# Mutant by Mutant: A Small Binder on an HU Protein

The surface covered here has two characters. One part is helical, with small, greasy side chains lying between charged ones. The other is the edge of a strand with the loops beside it, where threonines and exposed backbone offer hydrogen bonds. The target is an HU family DNA-binding protein from Bacteria, a family of small proteins that help organise the bacterial chromosome. The binder is an 88-residue minibinder built from helices.

Target sequence: MQKTDLIKQVAKAAEMSQADAAKAVNALIEVVTEALKNGEKVTITGFGTFEVRESAARTGTNPRTKEKITIAARKRPTFSPGSQLRDAVSGKSE

Starting binder: SYMDAAREVARGDIREGVRLFMRENRRRGYSGDEINDYAVEFIFYAIVFLKHRRNKRKQRDLMDEFVAALNKGASPEELHAILDKYAQ

Here is the predicted structure of the unmutated complex.
Amino acid sequence: MQKTDLIKQVAKAAEMSQADAAKAVNALIEVVTEALKNGEKVTITGFGTFEVRESAARTGTNPRTKEKITIAARKRPTFSPGSQLRDAVSGKSE
Amino acid sequence: SYMDAAREVARGDIREGVRLFMRENRRRGYSGDEINDYAVEFIFYAIVFLKHRRNKRKQRDLMDEFVAALNKGASPEELHAILDKYAQ
């Protein structure tokens, strides 16, 4: 499913225009993207949390040359599903 | 104000509504994480509001209830419950 198909399905499910559905979907993506750029989290009630996971920069040693090297910090956007979503996927709805 | 943001949604300008909404929460001292959580609920509000475009009474009832809850400091979870009620 691509973004254009997602927008069509949102429009159908919410009984709204595709133009309005596109605006809503784009606004959601923008809020999440901007939050993660700022190192912030976004929790969607009943769904899960978008957040950034990072590893600190650290010093390693090149085993061949014995020279110090810098292992760069890494930032990874992640999604952590909440219990409702996990239960829905597993078939435990209650 | 929260009502100003809700009026932009009624005008069809979701992006401006979200901008005003986030600004109001920032002014009220919410943290960045909180502002983002509330912004998601406001986008869901916009979807539910526009779903009822052919029922002006329901649109007004939703807007009044959602904004009243916001002004009383409702949590994102409490706001979501309001939206679930109107999404049926």

On the target, the helical part runs from A14 to A35 and includes K23, A24, A27, L28 and E30. The strand part is V42, T43 and I44, flanked by E40, K41 and T45. The binder's helix 3 lies across both, helix 2 adds contacts near K23 and E30, and helix 5 reaches T45.

Every structure here, and every gain, loss or lack of change, is a computed estimate and not a measurement.

Each mutant is made from the current lead, which is the best design so far. Try to answer each question before reading on.

## Helix 2, beside K23 and E30

What would you expect R15->H together with E41->H to do to the strength of binding, if anything? In the starting design, the binder's R15 forms a salt bridge with the target's E30. E41, on helix 3, makes only slight contact with T45.

Probably weaken it, and by a large margin; the current lead stays. The model no longer settles on a reliable arrangement, so no new contacts can be read. Histidine is mostly neutral, so the charge pairing with E30 is probably weakened, though the two substitutions can't be separated.

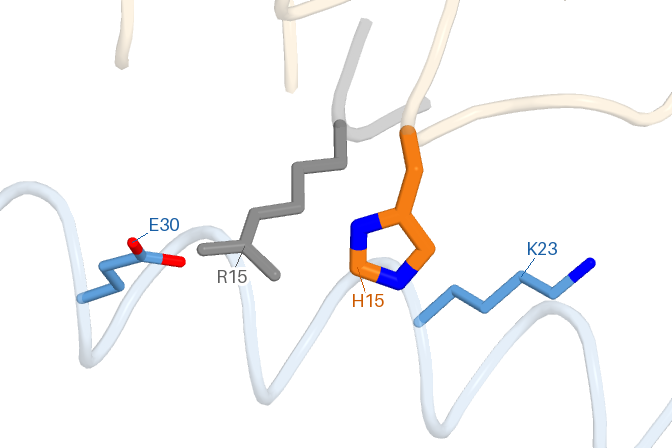
R15->H on the binder, with the target's K23 and E30; the old side chain is gray, the new one orange and the target's residues blue. These views use one predicted model apiece and draw its polar contacts as dashes; the text counts only contacts that most of the models share.

Comment on whether I14->W with E77->H favours or disfavours binding to the target. I14 sits on helix 2 against K23 and A24. E77, on helix 5, has no steady contact with the target.

It is predicted to disfavour binding strongly, so the lead is unchanged. The interface is not modelled with confidence. Tryptophan is much larger than isoleucine and may not fit the space I14 fills, but E77->H came along with it.

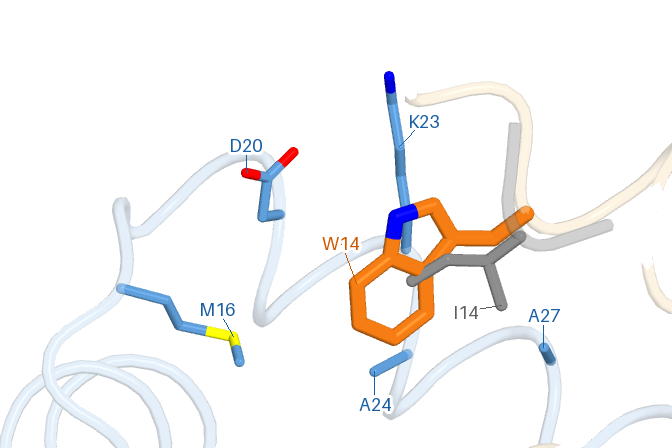
I14->W, with the target's M16, D20, K23, A24 and A27.

## Helix 3, from the strand edge to A24

How would you rate N36->F as a modification to the binder? N36 touches A35 and V42, and its side chain hydrogen-bonds to E40 and to the backbone of K41.

Harmful, most likely, and severely so; the lead stays. No dependable new contacts emerge. This substitution stands alone, so the predicted loss belongs to it. Phenylalanine's side chain can't form the hydrogen bonds that asparagine's does, which is the likely reason.

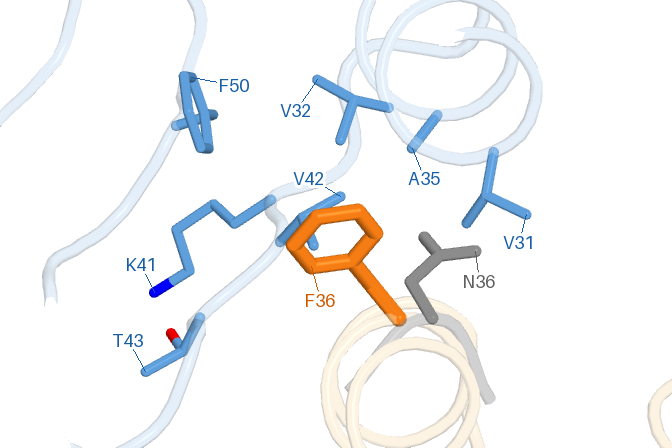
N36->F laid onto the earlier design's pose, with the target's V31, V32, A35, K41, V42, T43 and F50.

Does I47->W, paired with E77->R, strengthen how the binder holds onto the target? I47 rests against A24, while E77 still has no steady partner on the target.

No, binding is predicted to get much weaker, and the lead is kept. The modelled placement is too uncertain to show what W47 touches. Its bulk may be too much beside a small alanine, although the pairing leaves that unproven.

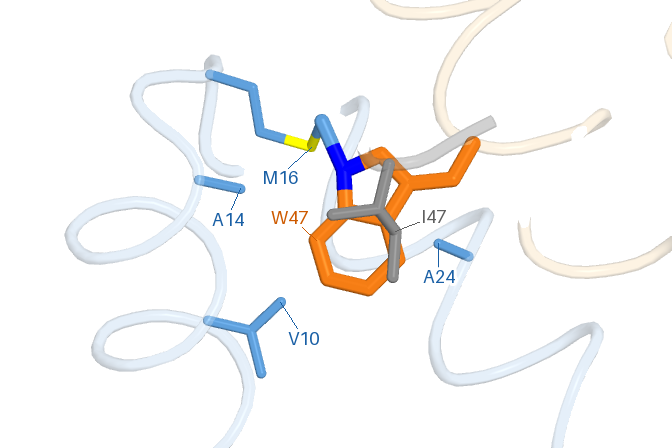
I47->W, with the target's V10, A14, M16 and A24.

What would you expect I35->T and A81->K to do to binding strength, if anything? I35 is on helix 3 and A81 on helix 5, and neither has a steady contact with the target.

Probably strengthen it. This mutant is predicted to be plainly better and becomes the current lead, carrying both substitutions forward. Neither T35 nor K81 gains a steady contact, so the contacts don't explain the improvement, nor do they show which substitution matters.

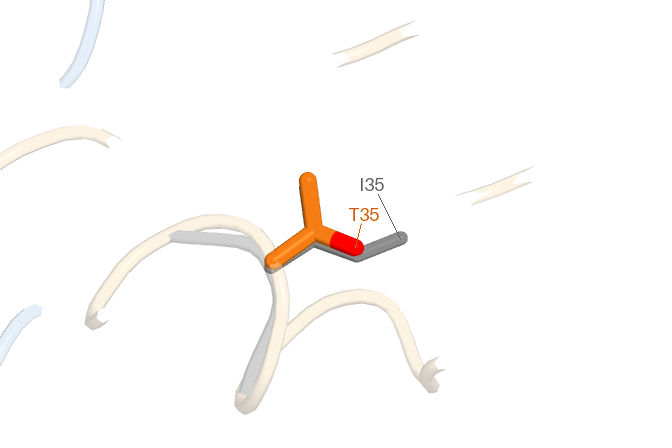
I35->T; no target residue is close enough to be drawn.

Comment on whether D37->I with K51->D favours or disfavours binding. D37's side chain hydrogen-bonds to the backbone of T43, at the strand edge. K51, further along helix 3, lies against A14.

It disfavours binding, by a wide predicted margin, and the lead stays. The new contacts can't be read reliably. Isoleucine's side chain can't hydrogen-bond to T43, and aspartate reverses the charge at position 51; either change, or both, could be responsible.

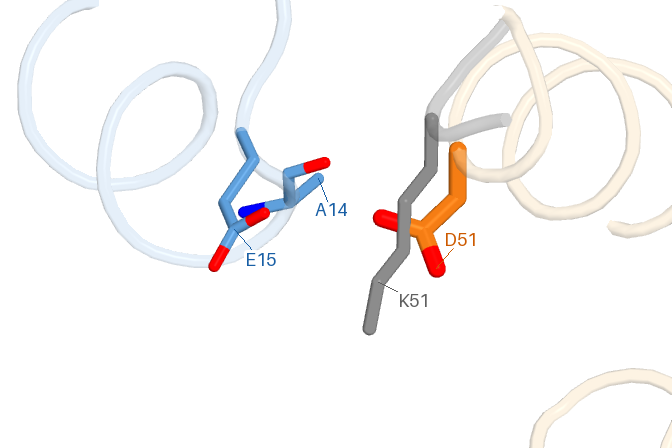
K51->D, with the target's A14 and E15.

## Around K41 and T45

How would you rate D33->S combined with H80->Q? D33 touches K41 and hydrogen-bonds through its side chain to that residue's backbone. H80, on helix 5, rests on T45.

Harmful, most likely, though the predicted loss is plain rather than large. The lead is unchanged. S33 keeps only a light touch on E40 and K41, and Q80 has no steady contact. Serine is shorter and uncharged, which may loosen the hold on K41, but H80->Q may also contribute.

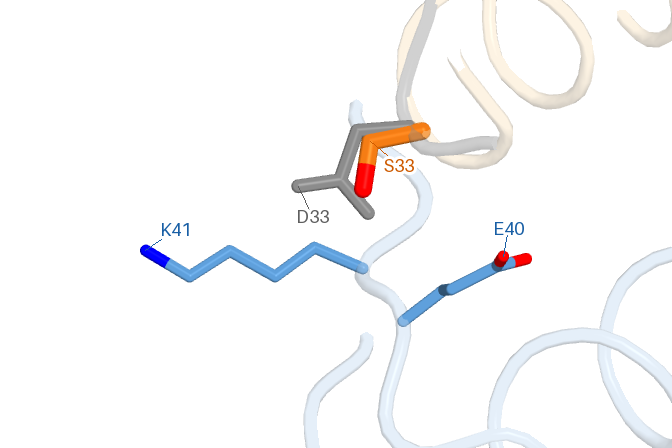
D33->S, with the target's E40 and K41.

Does I14->Q with H80->L strengthen the binder's hold? I14 lies against K23 and A24, and H80 against T45.

No, binding is expected to be far weaker, and the lead is kept. No trustworthy picture of the new contacts results. Glutamine puts a polar group where a greasy one sat, and leucine removes an aromatic ring; the pair doesn't say which costs more.

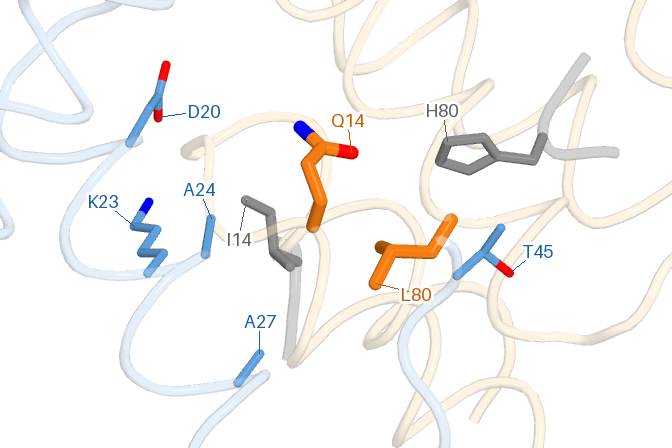
I14->Q and H80->L laid onto the earlier design's pose, with the target's D20, K23, A24, A27 and T45.

What would you expect H80->Q to do by itself? H80 is the residue that meets T45 from helix 5.

Probably weaken binding a great deal; the lead stays. The interface is no longer modelled confidently. Glutamine is polar but has no aromatic ring, so the ring may be what matters against T45. Oddly, the same substitution combined with D33->S is predicted to do less harm, and the contacts don't explain why.

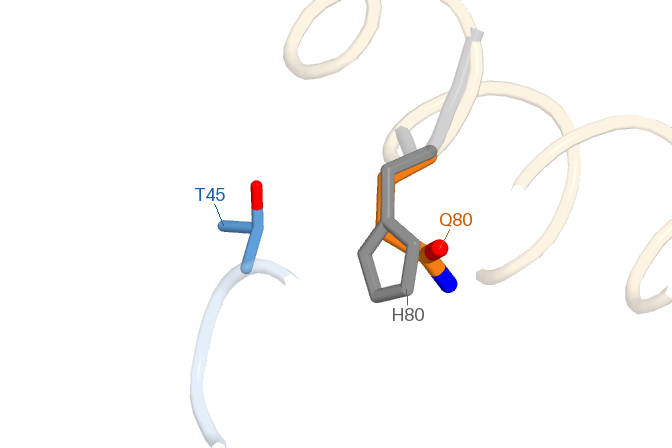
H80->Q, with the target's T45.

## The A14 end, and back to E30

Comment on whether K51->L favours or disfavours binding. K51 lies along A14, at one end of the helical surface.

It disfavours binding, with a large predicted loss from this one substitution, and the lead is unchanged. The position of L51 is unclear. Leucine is greasy enough to suit an alanine, so the lost positive charge may be what hurts, though no charged partner for K51 appears among the contacts.

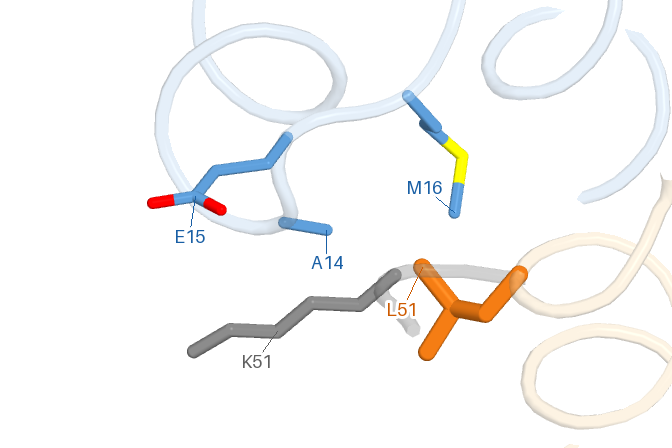
K51->L, with the target's A14, E15 and M16.

How would you rate R15->I? R15 holds E30 through a salt bridge.

Harmful, most likely, and strongly so; the lead stays. I15 makes only faint contact with A27, and elsewhere the binder's D33 now sits close to E40, which has the same charge. An uncharged side chain leaves E30 without its partner, the likeliest cause of the predicted loss.

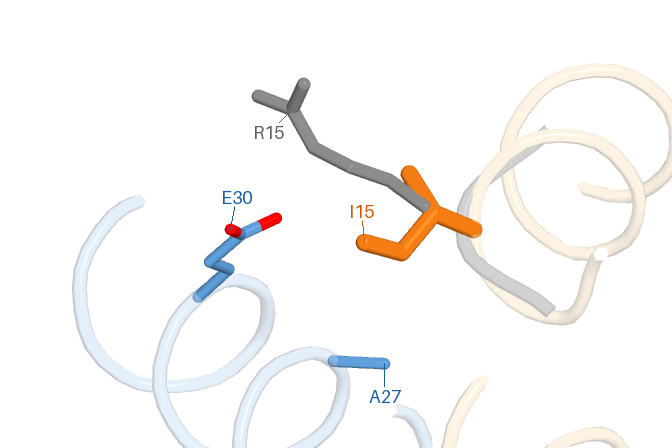
R15->I, with the target's A27 and E30.

## Near E40 and T43

Does N25->A with G32->A strengthen how the binder holds on? N25, on helix 2, has no steady target contact. G32, on helix 3, just reaches E40.

Yes, it is predicted to strengthen binding plainly, and this mutant becomes the current lead with both substitutions. A32 now sits against E40, while A25 still touches nothing steadily. The extra methyl group at position 32 may help, but N25->A has not been tested apart from it.

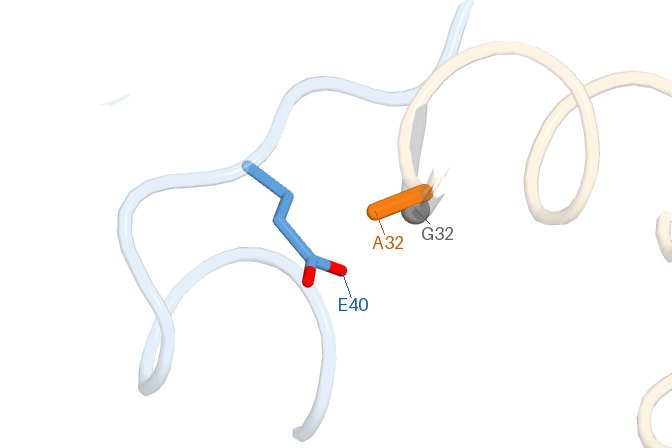
G32->A, with the target's E40.

What would you expect I14->Y and D37->G to do to binding, if anything? I14 touches K23 and A24. D37 lies against T43 and hydrogen-bonds to its backbone.

Probably weaken it severely; the lead stays. The new arrangement is not modelled reliably. Glycine has no side chain to reach T43, and tyrosine is bulkier than isoleucine; either could be to blame.

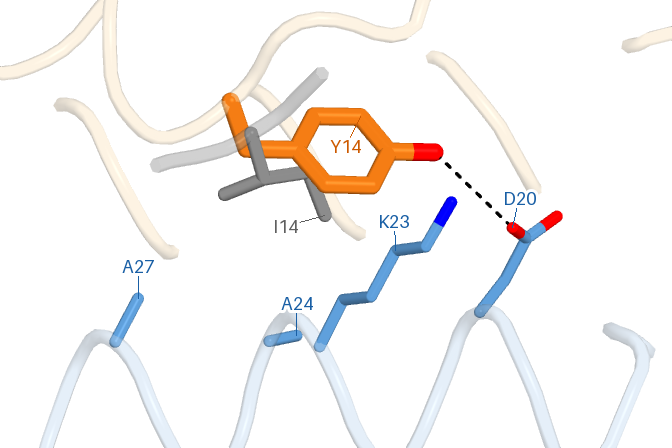
I14->Y, with the target's D20, K23, A24 and A27.

Comment on whether D37->H favours or disfavours binding. Here D37 again starts with its contact to T43 and the hydrogen bond to that residue's backbone.

It favours binding, with a large predicted gain from a single substitution, and the mutant becomes the current lead. H37 still lies against T43 but now hydrogen-bonds to T45 instead of the T43 backbone. Histidine probably suits this spot because it combines an aromatic ring with polar atoms.

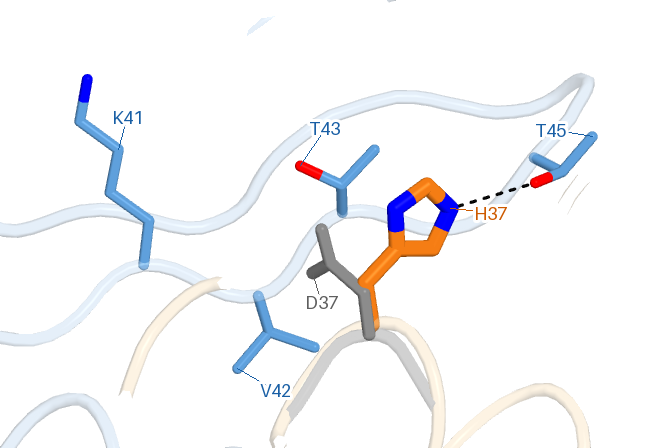
D37->H, with the target's K41, V42, T43 and T45.

## Helix 2 and the helical surface again

How would you rate G12->Q with R15->Y? G12, in a loop, hydrogen-bonds to K23 through its own backbone. R15 keeps its salt bridge with E30.

Harmful, most likely, to a plain rather than large degree; the lead stays. Q12 retains the backbone hydrogen bond. Y15 gains contact with K23, N26 and A27, and I43 now meets A24. These additions don't appear to repay the lost charge pairing with E30, though G12->Q may share the blame.

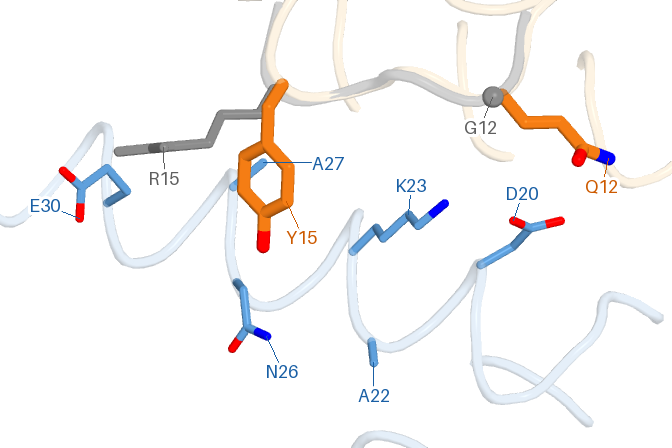
R15->Y and G12->Q, with the target's D20, A22, K23, N26, A27 and E30.

Does I43->M with L50->K strengthen the binder's hold? I43 lies against A27 and L28, and L50 against M16 and D20.

No, binding is predicted to become much weaker, and the lead is kept. The new contacts can't be stated with confidence. Lysine places a charge beside the greasy M16, a possible cause, but I43->M was changed at the same time.

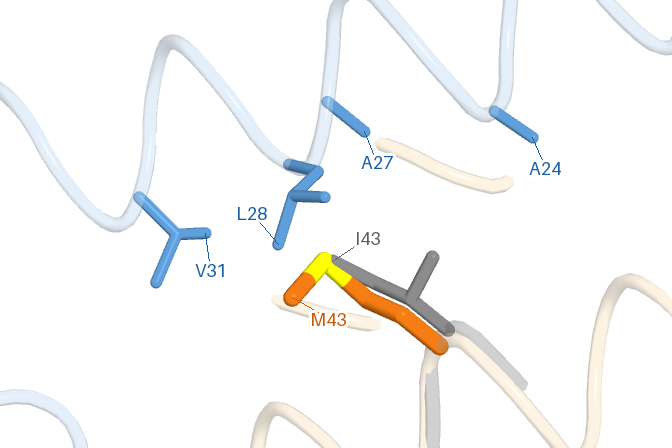
I43->M, with the target's A24, A27, L28 and V31.

What would you expect I14->L and K51->E to do, if anything? I14 touches K23 and A24, and K51 touches A14.

Probably weaken binding by a large margin, leaving the lead in place. Yet L14 and E51 meet the same target residues as before, so the contacts don't explain the loss. The reversed charge at position 51 is one possibility.

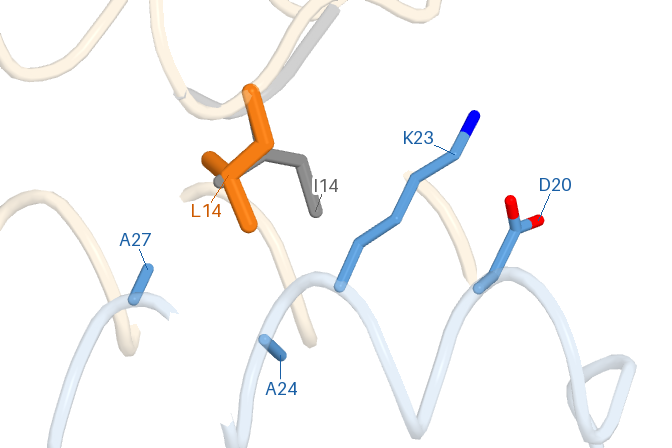
I14->L, with the target's D20, K23, A24 and A27.

## The whole interface

The overall best is the mutant with D37->H, which also carries I35->T, A81->K, N25->A and G32->A. It is predicted to be far better than the starting design.

Final binder: SYMDAAREVARGDIREGVRLFMREARRRGYSADETNHYAVEFIFYAIVFLKHRRNKRKQRDLMDEFVAALNKGASPEELHKILDKYAQ

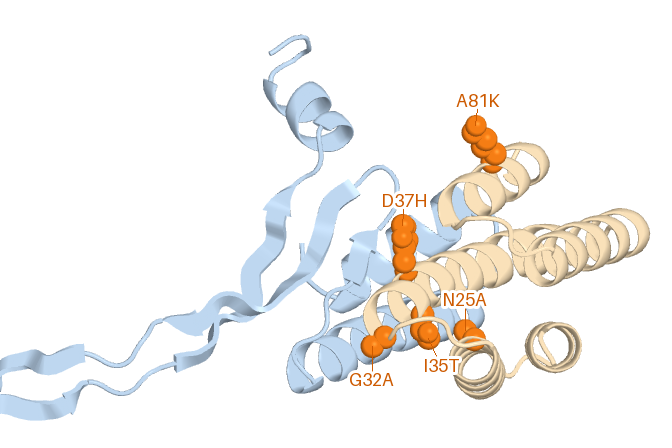
The whole final complex, target pale blue and binder pale orange, with the side chains that differ from the start as orange spheres.

## What this target wants from a binder

The predictions favour a positive charge at position 15 to pair with E30: isoleucine alone is costly, and histidine and tyrosine also lose ground in pairs. They favour lysine at 51, beside A14, over leucine, and over the acidic residues tried in pairs.

Along the strand edge, they favour side chains that can hydrogen-bond. Position 36 wants asparagine rather than phenylalanine. Position 37 does best with histidine, which reaches T43 and T45. Position 80 wants histidine's ring against T45. D33 seems worth keeping near K41, but it was only changed alongside H80.

Against A24, A27, L28 and M16, the greasy residues I14, I43, I47 and L50 look well suited. Each was changed only in company, so the advice to avoid bulky, polar or charged replacements there is tentative.

Two pairs that include residues away from the contacts also bring predicted gains, so positions outside the interface deserve attention. Finally, keeping the same contacts is no guarantee: the I14->L and K51->E pair keeps them and is still predicted to lose badly.